# Fitting a minibinder to a cysteine hydrolase

How does a small helical protein hold on to a surface where oily side chains lie among charged and polar ones? It has to cover the nonpolar groups while leaving nearby charges either a partner or access to water. That is the problem at this site, made of helices and loops, on a cysteine hydrolase from Ferrimonas.

Target sequence, which may be one domain of the protein: MQALMIIDMQNDFVDRQGKARVTQAEHTVTAIRQLLQYWRDQHWPIIHVVRSHSADGSDSERFRRHAPVCVEGSWGAQPFPLLEPIDNEKVIIKRRFSAFFETDLNQWLNEDKIDHIVVTGTQLPNCIRGTVADALYRDLRVTVVTDACSANSSVIAEANLFDMESMGAQLAHSNNLVDTESVAKRATSPMVQ

Starting binder, 63 residues long: RRRFSDDDDDVFDELMDALIEFYKDNDDFDDDLIQYALDVLADDDADEDEFESVLERLREKMR

Backbone model:
């Protein structure tokens, strides 16, 4: 069973006024929203991975302790509009790059018999890469959605996508995951061609 | 020179802002307009006429 994973699509990372804005993140919102709607329509599992940190920096990475991001209760910690979790969707709260580090993600995946994660969100060189690496160590199938993941430049994005594919992840575009062919397979009259 | 910015990010930002504002005011109906705006934002080949059309529709629907 395959789960859609949306990593760190929070105002601090996505919004132009965010404390740690990832330059290309806002441009992925449309692809992520289309996948999210498709997964909801299929009743397939959805995982929202979010950062949450205390304002005093005590639980932040060493390099962020003086300027914490996604501070609990702040606007910056909130999901970017269009991407809010709904009932029956899993929310994983993390304080480090990997969604597996000191979270219940691995236990939850096992309980729901999820063996394939479809990864979207931000940022390719850190939160996505760390999560993908940890998933591959657990023999999960990993698909990284190239138009639904972002970095601060195309050069950074391409290098990290190449490396993750070399580690055993699969790459896909969002259009390949929303299969209009399965609509036609239901023997529906072909009215749109 | 030009009257308008030739930066594609400025046009994208304007439509995204209008969409977000509309979405916040109307989270439960007119999903077709939201989807149309998302499709235009995702289309690298969309022209200025298409962006202006969506912007006008979003702004007309807001109070």
């Amino acid at each position: 069973m395959q789960a859609l994973m949306i990593i760190d699509m929070q105002n601090d990372f996505v919004d132009r006024q965010g404390k740690a804005r990832v330059t290309q993140a806002e441009h992925t919102v449309t692809a992520i929203r289309q996948l999210l709607q498709y997964w909801r329509d299929q009743h397939w599992p959805i995982i929202h991975v979010v950062r949450s940190h205390s304002a005093d920096g005590s639980d932040s990475e060493r390099f962020r302790r003086h300027a914490p991001v996604c501070v609990e209760g702040s606007w910056g910690a909130q999901p970017f509009p269009l991407l809010e979790p709904i009932d029956n969707e899993k929310v994983i709260i993390k304080r480090r790059f990997s969604a597996f580090f000191e979270t219940d993600l691995n236990q939850w995946l096992n309980e729901d018999k999820i063996d394939h994660i479809v990864v979207t969100g931000t940022q390719l060189p850190n939160c996505i890469r760390g999560t993908v690496a940890d998933a591959l160590y657990r023999d999960l199938r990993v698909t990284v959605v190239t138009d639904a993941c972002s970095a601060n430049s195309s050069v950074i994005a391409e290098a990290n996508l190449f490396d993750m594919e070399s580690m055993g992840a699969q790459l896909a575009h969002s259009n390949n995951l929303v299969d209009t062919e399965s609509v036609a397979k239901r023997a529906t009259s072909p009215m749109v061609q | 020179r030009r009257r308008f910015s030739d930066d594609d990010d400025d046009v994208f930002d304007e439509l995204m802002d209008a969409l977000i504002e509309f979405y916040k005011d109307n989270d439960d109906f007119d999903d077709d307009l939201i989807q149309y705006a998302l499709d235009v934002l995702a289309d690298d080949d969309a022209d200025e006429d298409e962006f202006e059309s969506v912007l006008e529709r979003l702004r007309e629907k807001m109070r």

All the structures and binding outcomes here come from computation, and none has been measured.

At the start, binder helix 1 runs from target R16, E26 and H27 to a target loop carrying F80, P81, L82 and E84. Binder helix 2 rests against target T30, R33 and Q34. Each trial edits the best binder so far, called the parent.

## Trial 1: D13K and D39N

What happens when two acidic side chains are replaced through D13K and D39N? Binder D13, in helix 1, only grazes target R16, while D39, in helix 2, hydrogen-bonds to target Q34.

Computed binding stays about the same, and the starting design remains the parent. K13 lies against target R16 but comes near the like charge of target R21. N39 keeps the hydrogen bond and also touches target A187. Elsewhere, binder D9 gains a hydrogen bond to target H27, and binder I20 loses contact with target L82. The gains and losses may simply cancel.

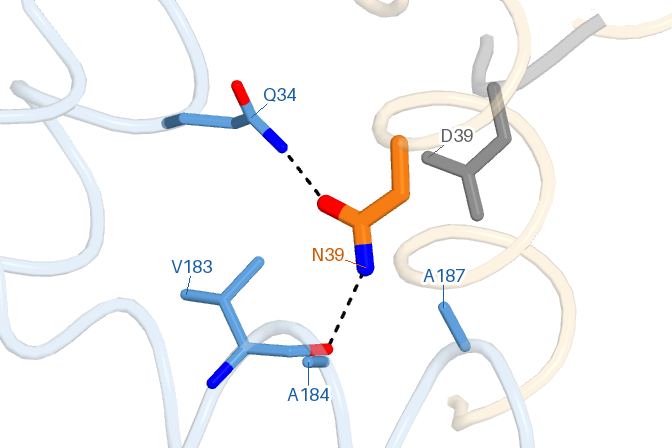
D39N, with the old side chain in gray, the new one in orange, and target Q34, V183, A184 and A187 in blue. Here and below, any dashes link polar atoms that lie close in one sampled model; the text follows the consensus of the predictions, so the two can differ.

## Trial 2: F12W

How does a larger aromatic ring, F12W, fare in helix 1, where the phenylalanine rests on target H27?

Predicted affinity is higher, and F12W is carried forward. The tryptophan covers target E26 as well as H27, and binder M16 picks up contact with target V29. The broader ring probably suits this spot because it can span both the histidine and the carbon stem of the glutamate.

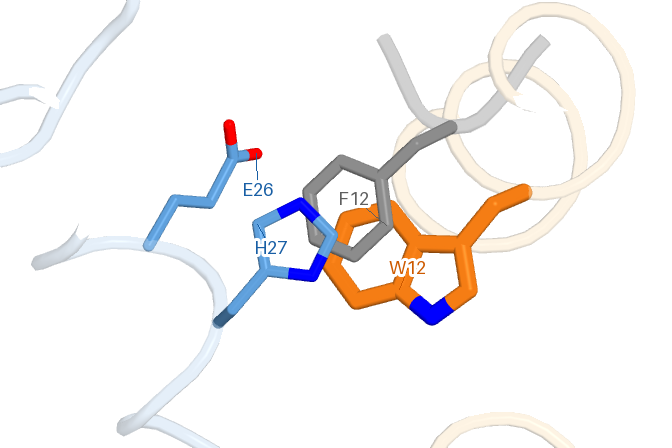
F12W beside target E26 and H27.

## Trial 3: M16V, Y23F, L41Q and A42L

What follows from combining M16V, Y23F, L41Q and A42L? In helix 1, M16 touches target E26 and V29, while Y23 lies across target P81, L82 and E84 and hydrogen-bonds to the last. In helix 2, L41 sits against target T30, which A42 just brushes.

This variant is expected to be a far weaker binder, and the parent stands. Its position on the target is too uncertain to read contacts from. Shortening one nonpolar side chain, enlarging another, making a third polar and removing a hydroxyl could each contribute, and the trial cannot separate them.

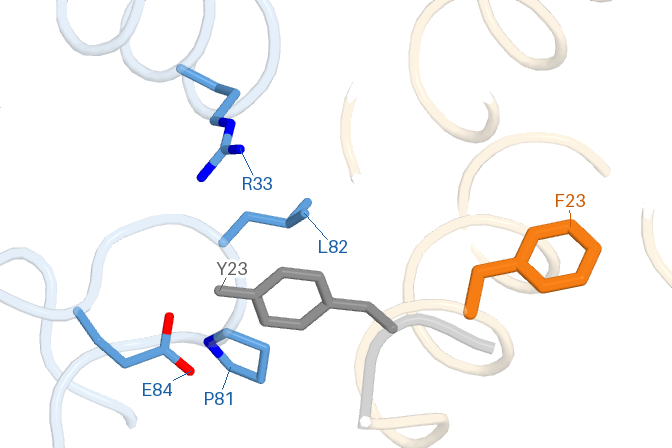
Y23F, with the variant laid onto the parent's pose, near target R33, P81, L82 and E84.

## Trial 4: I34K

What does I34K do in helix 2, where the isoleucine makes only glancing contact with target L82?

Computed binding goes down sharply, so the edit is dropped. No reliable placement of the binder emerges, and the light original contact does not explain so large a loss. Perhaps the isoleucine supports the binder's own fold, or perhaps a charge is costly so near the target leucine.

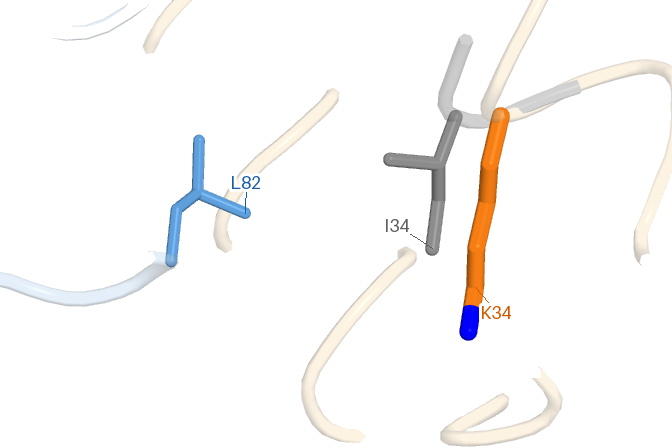
I34K next to target L82.

## Trial 5: D13E

Does one extra methylene, D13E, matter in helix 1? In this parent, D13 lies against target R16 and forms a salt bridge with it, but is also close to the negative charge of target E26.

The variant is superior by the score and becomes the parent. E13 keeps both interactions with target R16 and is no longer close to target E26, although binder Y36 loses contact with target M191. The longer side chain plausibly reaches the arginine with less repulsion. Since lysine was tolerated in trial 1, an acid here looks useful but not essential.

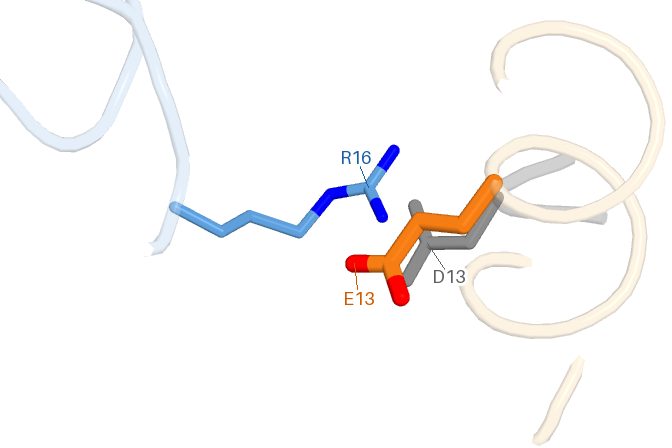
D13E with target R16.

## Trial 6: M16F

How does a rigid ring compare with a flexible chain in M16F? In this parent, the helix 1 methionine only skims target R16, E26, V29 and T30.

Predicted affinity is essentially unchanged, and methionine stays. F16 settles against target E26, V29 and F80, but binder W12 no longer packs against target E26, nor binder E13 against target R16. The ring seems to gain its contacts at its neighbours' expense.

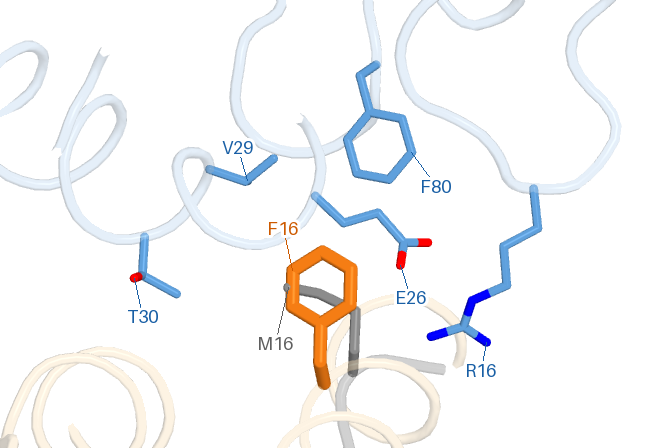
M16F among target R16, E26, V29, T30 and F80.

## Trial 7: Y23A

What comes of trimming a helix 1 side chain to a methyl group with Y23A? The tyrosine covers target P81, L82 and E84 and hydrogen-bonds to that glutamate.

Predicted affinity is lower, so tyrosine is retained. A23 scarcely reaches target L82, the binder shifts, and binder K24 comes off target P81. Tyrosine likely fits this mixed loop because it offers a ring to the proline and leucine and a hydrogen bond to the acid. Alanine removes both, so their separate worth is unknown.

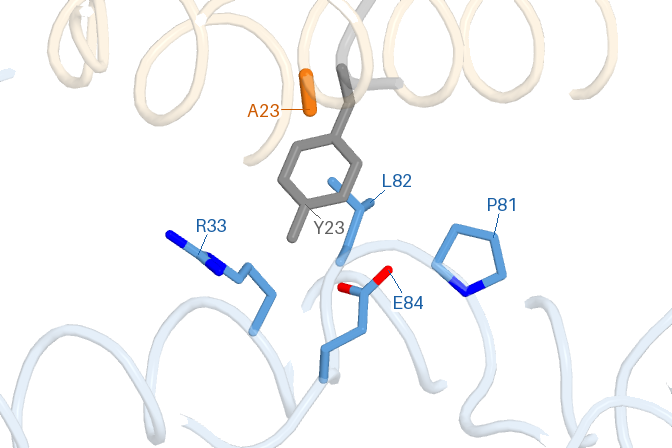
Y23A facing target R33, P81, L82 and E84.

## Trial 8: D44E

Does lengthening an acid through D44E make a difference in a binder loop that has no lasting contact with the target?

The two designs are about level by the score, and the parent is kept. E44 makes no lasting contact either, and with the charge conserved, the target probably meets much the same surface.

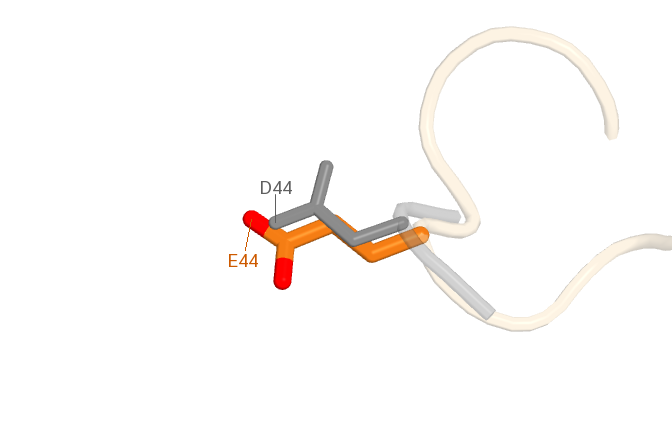
D44E, with no target residue near enough to draw.

## Trial 9: R1M and L38V

What is the effect of pairing R1M with L38V? R1, at the binder's N-terminus, has no stable target contact, whereas L38, in helix 2, leans on target T30 and R33.

Computed binding goes up, and both edits pass into the parent. M1 stays clear of the target. V38 keeps the leucine's partners, and binder A42 now rests on target T30. A shorter nonpolar side chain may let helix 2 sit closer, though neither edit is tested alone.

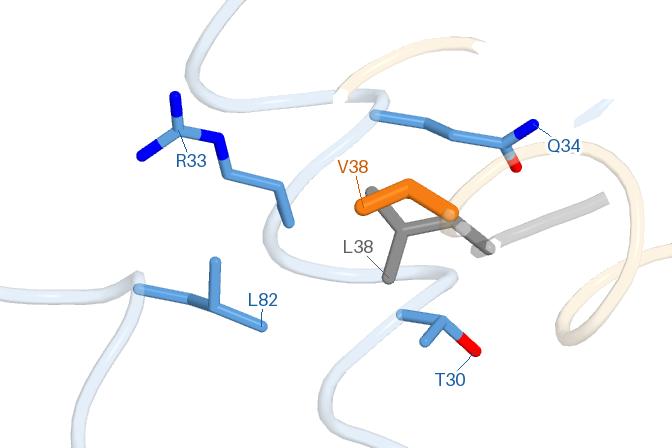
L38V with target T30, R33, Q34 and L82.

## Trial 10: M16F, L19M, Y23F and A42L

How does the interface respond to M16F, L19M, Y23F and A42L together? In helix 1, M16 now contacts target V29 and F80, L19 touches target L82, and Y23 spans target P81, L82 and E84 with its hydrogen bond. In helix 2, A42 meets target T30.

The result is far inferior by the score and is set aside. All four new side chains keep the old packing partners, with F16 adding target E26 and L42 adding target Q34. Binder E13 and D31 gain salt bridges to target R16 and R33 respectively, and binder Q35 touches target Q37. However, the hydrogen bonds to target E84 and Q34 disappear, and binder W12 leaves target E26 and H27. These losses apparently outweigh the additions, but no single edit can be blamed.

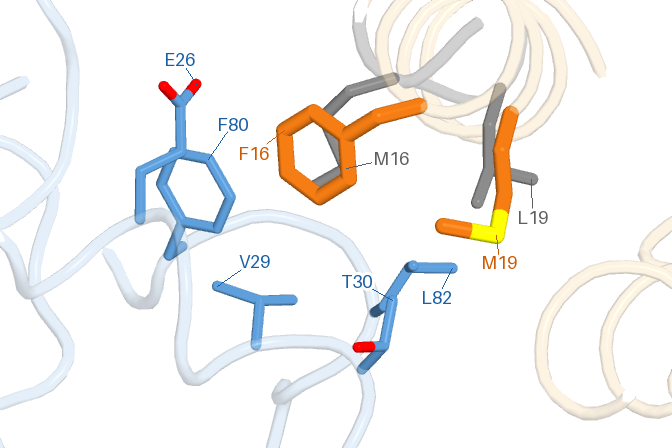
M16F and L19M near target E26, V29, T30, F80 and L82.

## Trial 11: M16R, Y23W, K24F and D39R

What if size and charge both change, through M16R, Y23W, K24F and D39R? In helix 1, M16 lies on target V29 and F80, Y23 on target P81, L82 and E84, and K24 on target P81. Y23 also hydrogen-bonds to target E84, as D39 in helix 2 does to target Q34.

Predicted affinity is much lower, and none of the edits is kept. The modelled complex is too uncertain to show new contacts. Placing arginine against a nonpolar patch is one plausible cause, as is crowding of the target loop by larger rings.

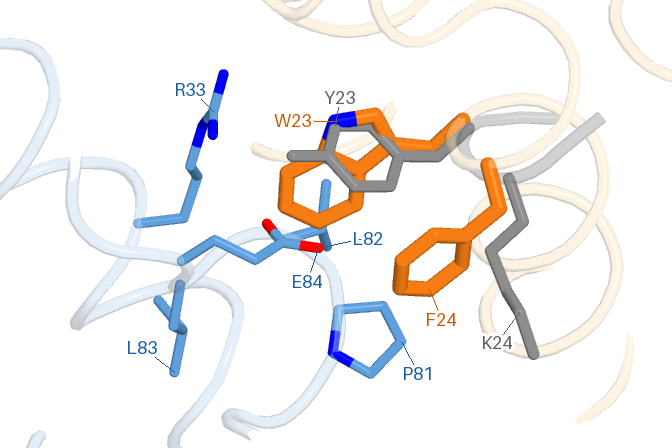
Y23W and K24F, with the variant laid onto the parent's pose, near target R33, P81, L82, L83 and E84.

## Trial 12: R3Q and D31P

What do R3Q, in the N-terminal loop, and D31P, in helix 2, bring about? Neither original residue touches the target consistently.

Computed binding hardly moves, leaving the parent in place. Neither new residue engages the target. Proline often disrupts a helix, but it may be tolerated here because it lies near the helix's beginning.

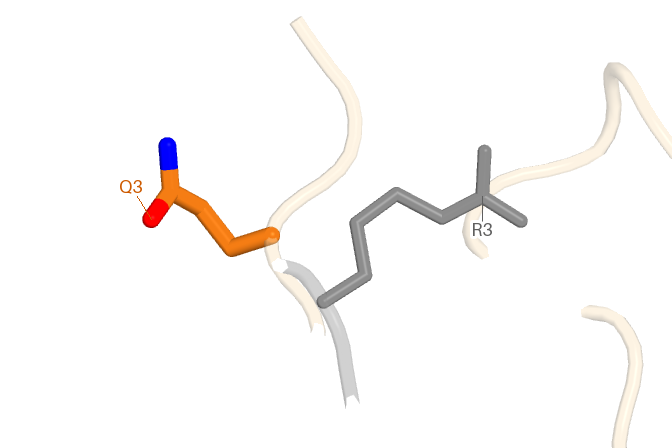
R3Q, with no target residue within drawing range.

## Trial 13: V38Q

How does a polar amide, V38Q, fare in helix 2, where valine sits against target T30 and R33?

The design is expected to be a much weaker binder, so valine stays. The binder adopts a different pose, in which Q38 has no persistent target contact. Leucine and valine both pack here, which suggests that this spot favors a nonpolar group against the threonine's methyl and the arginine's carbon stem.

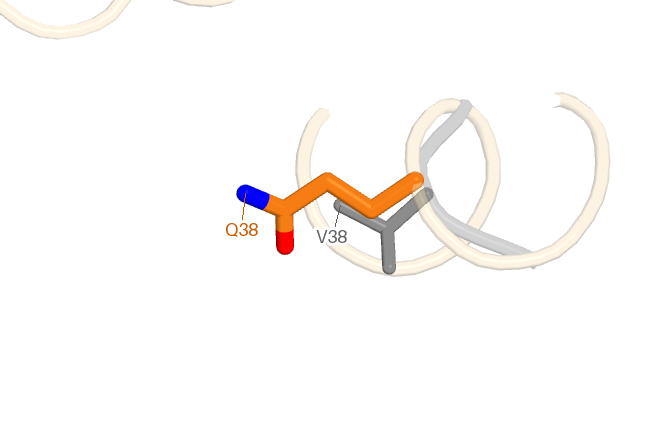
V38Q, with the old binder laid onto the new pose and no target residue close enough to draw.

## Trial 14: D17Y

What happens when D17Y exchanges a charge for a ring in helix 1? The aspartate forms a salt bridge with target R16 but lies near the like charge of target E26.

Computed binding goes down, and the parent keeps D17. Y17 packs against and hydrogen-bonds to both target residues. Binder E13 trades packing on target R16 for a salt bridge, binder M16 reaches target T30, and binder Q35 reaches target Q37, while binder W12 loses target E26. The new contacts probably fail to repay the loss of D17's salt bridge and the disturbance to W12.

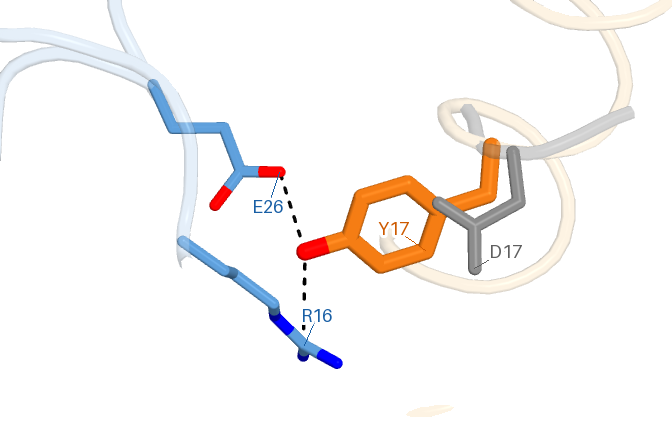
D17Y beside target R16 and E26.

## Trial 15: M16F

How does M16F behave in the current parent, where the helix 1 methionine rests on target V29 and F80?

Predicted affinity is again about the same, and the edit is not adopted. F16 touches target E26, V29, T30 and F80, but binder W12 and E13 lose their packing on target E26 and R16 respectively. Seeing the same exchange in two parents supports the idea that the ring mostly redistributes contact.

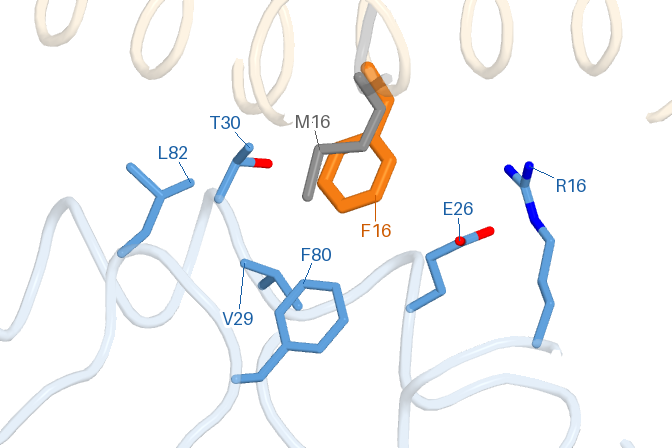
M16F among target R16, E26, V29, T30, F80 and L82.

## Trial 16: S5T, D28K, Q35A and F51M

What results from S5T, D28K, Q35A and F51M? Binder S5 and D28, in loops, and F51, in helix 3, have no regular target contact, while Q35, in helix 2, brushes target Q34 and Q37.

This variant is expected to be a stronger binder and becomes the parent. None of the new residues touches the target steadily, so the contacts do not explain the gain. Alanine's preference for helices, a less negative binder or altered core packing might contribute.

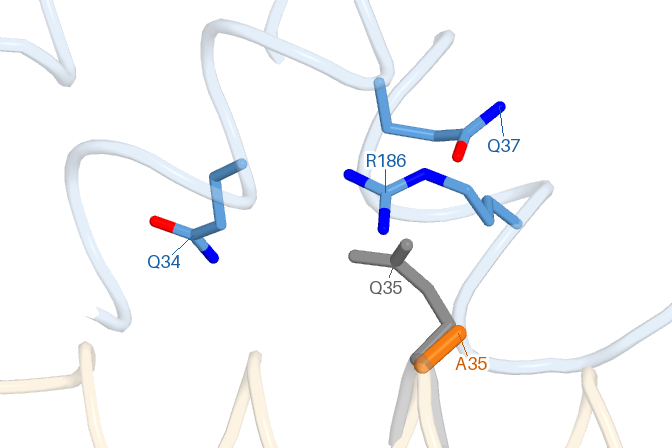
Q35A near target Q34, Q37 and R186.

## Trial 17: R3Q and D9E

What changes when R3Q, in the N-terminal loop, is joined by D9E, in helix 1? Neither old side chain has a steady partner on the target.

By the score there is little to choose between variant and parent, so the parent stays. E9 hydrogen-bonds to target H27, and Q3 grazes target S154. A hydrogen bond at the rim may add little because it replaces similar bonds to water.

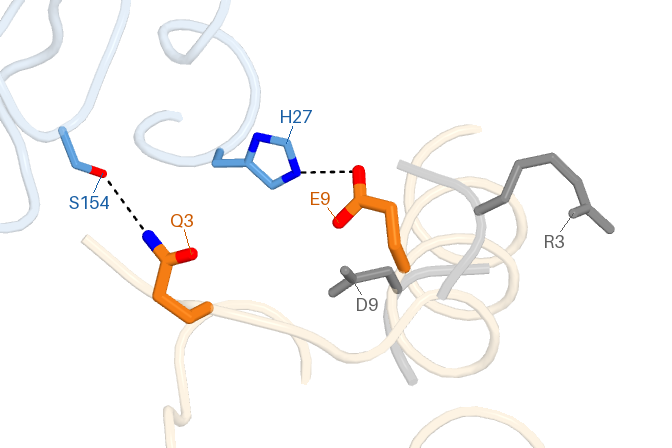
D9E and R3Q with target H27 and S154.

## What the predictions favor

The best design comes from trial 16 and carries R1M, S5T, F12W, D13E, D28K, Q35A, L38V and F51M. Its predicted affinity is far higher than that of the start, and its interface is modelled with confidence.

Final sequence: MRRFTDDDDDVWEELMDALIEFYKDNDKFDDDLIAYAVDVLADDDADEDEMESVLERLREKMR

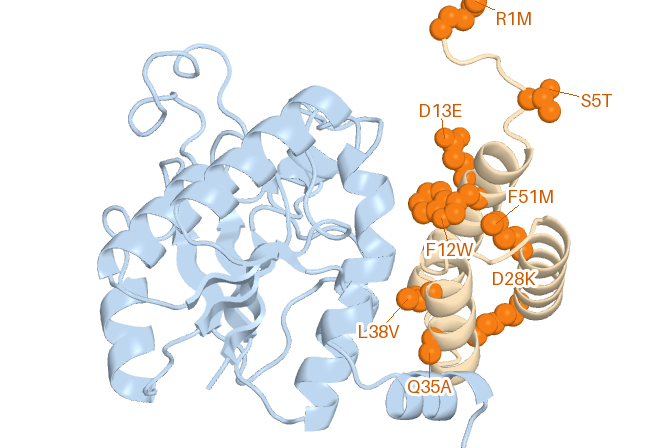
The whole final complex, with the target in pale blue, the binder in pale orange, and side chains that differ from the start as orange spheres.

On binder helix 1, the predictions favor two aromatic anchors: tryptophan at 12 over target E26 and H27, and tyrosine at 23 across target P81, L82 and E84. Between them, methionine at 16 covers target V29 and F80, with phenylalanine doing about as well. Binder L19, I20 and K24 complete the cover of target P81 and L82. Near target R16, acids are favored: aspartate at 17 supplies the salt bridge, and glutamate is preferred to aspartate at 13, although its own contact does not persist in the final model.

On binder helix 2, the predictions favor a compact nonpolar residue at 38 against target T30 and R33. Binder L41 and A42 also rest on target T30, and position 39 offers a hydrogen bond to target Q34, which either aspartate or asparagine can make.

The predictions argue against lysine at 34, glutamine at 38, alanine at 23 and tyrosine at 17. Every combination that changes binder positions 16 and 23 along with other interface residues also lowers computed binding greatly. Extra contacts alone are a poor guide at this site, especially when they come at the cost of the tryptophan's packing or an established polar interaction.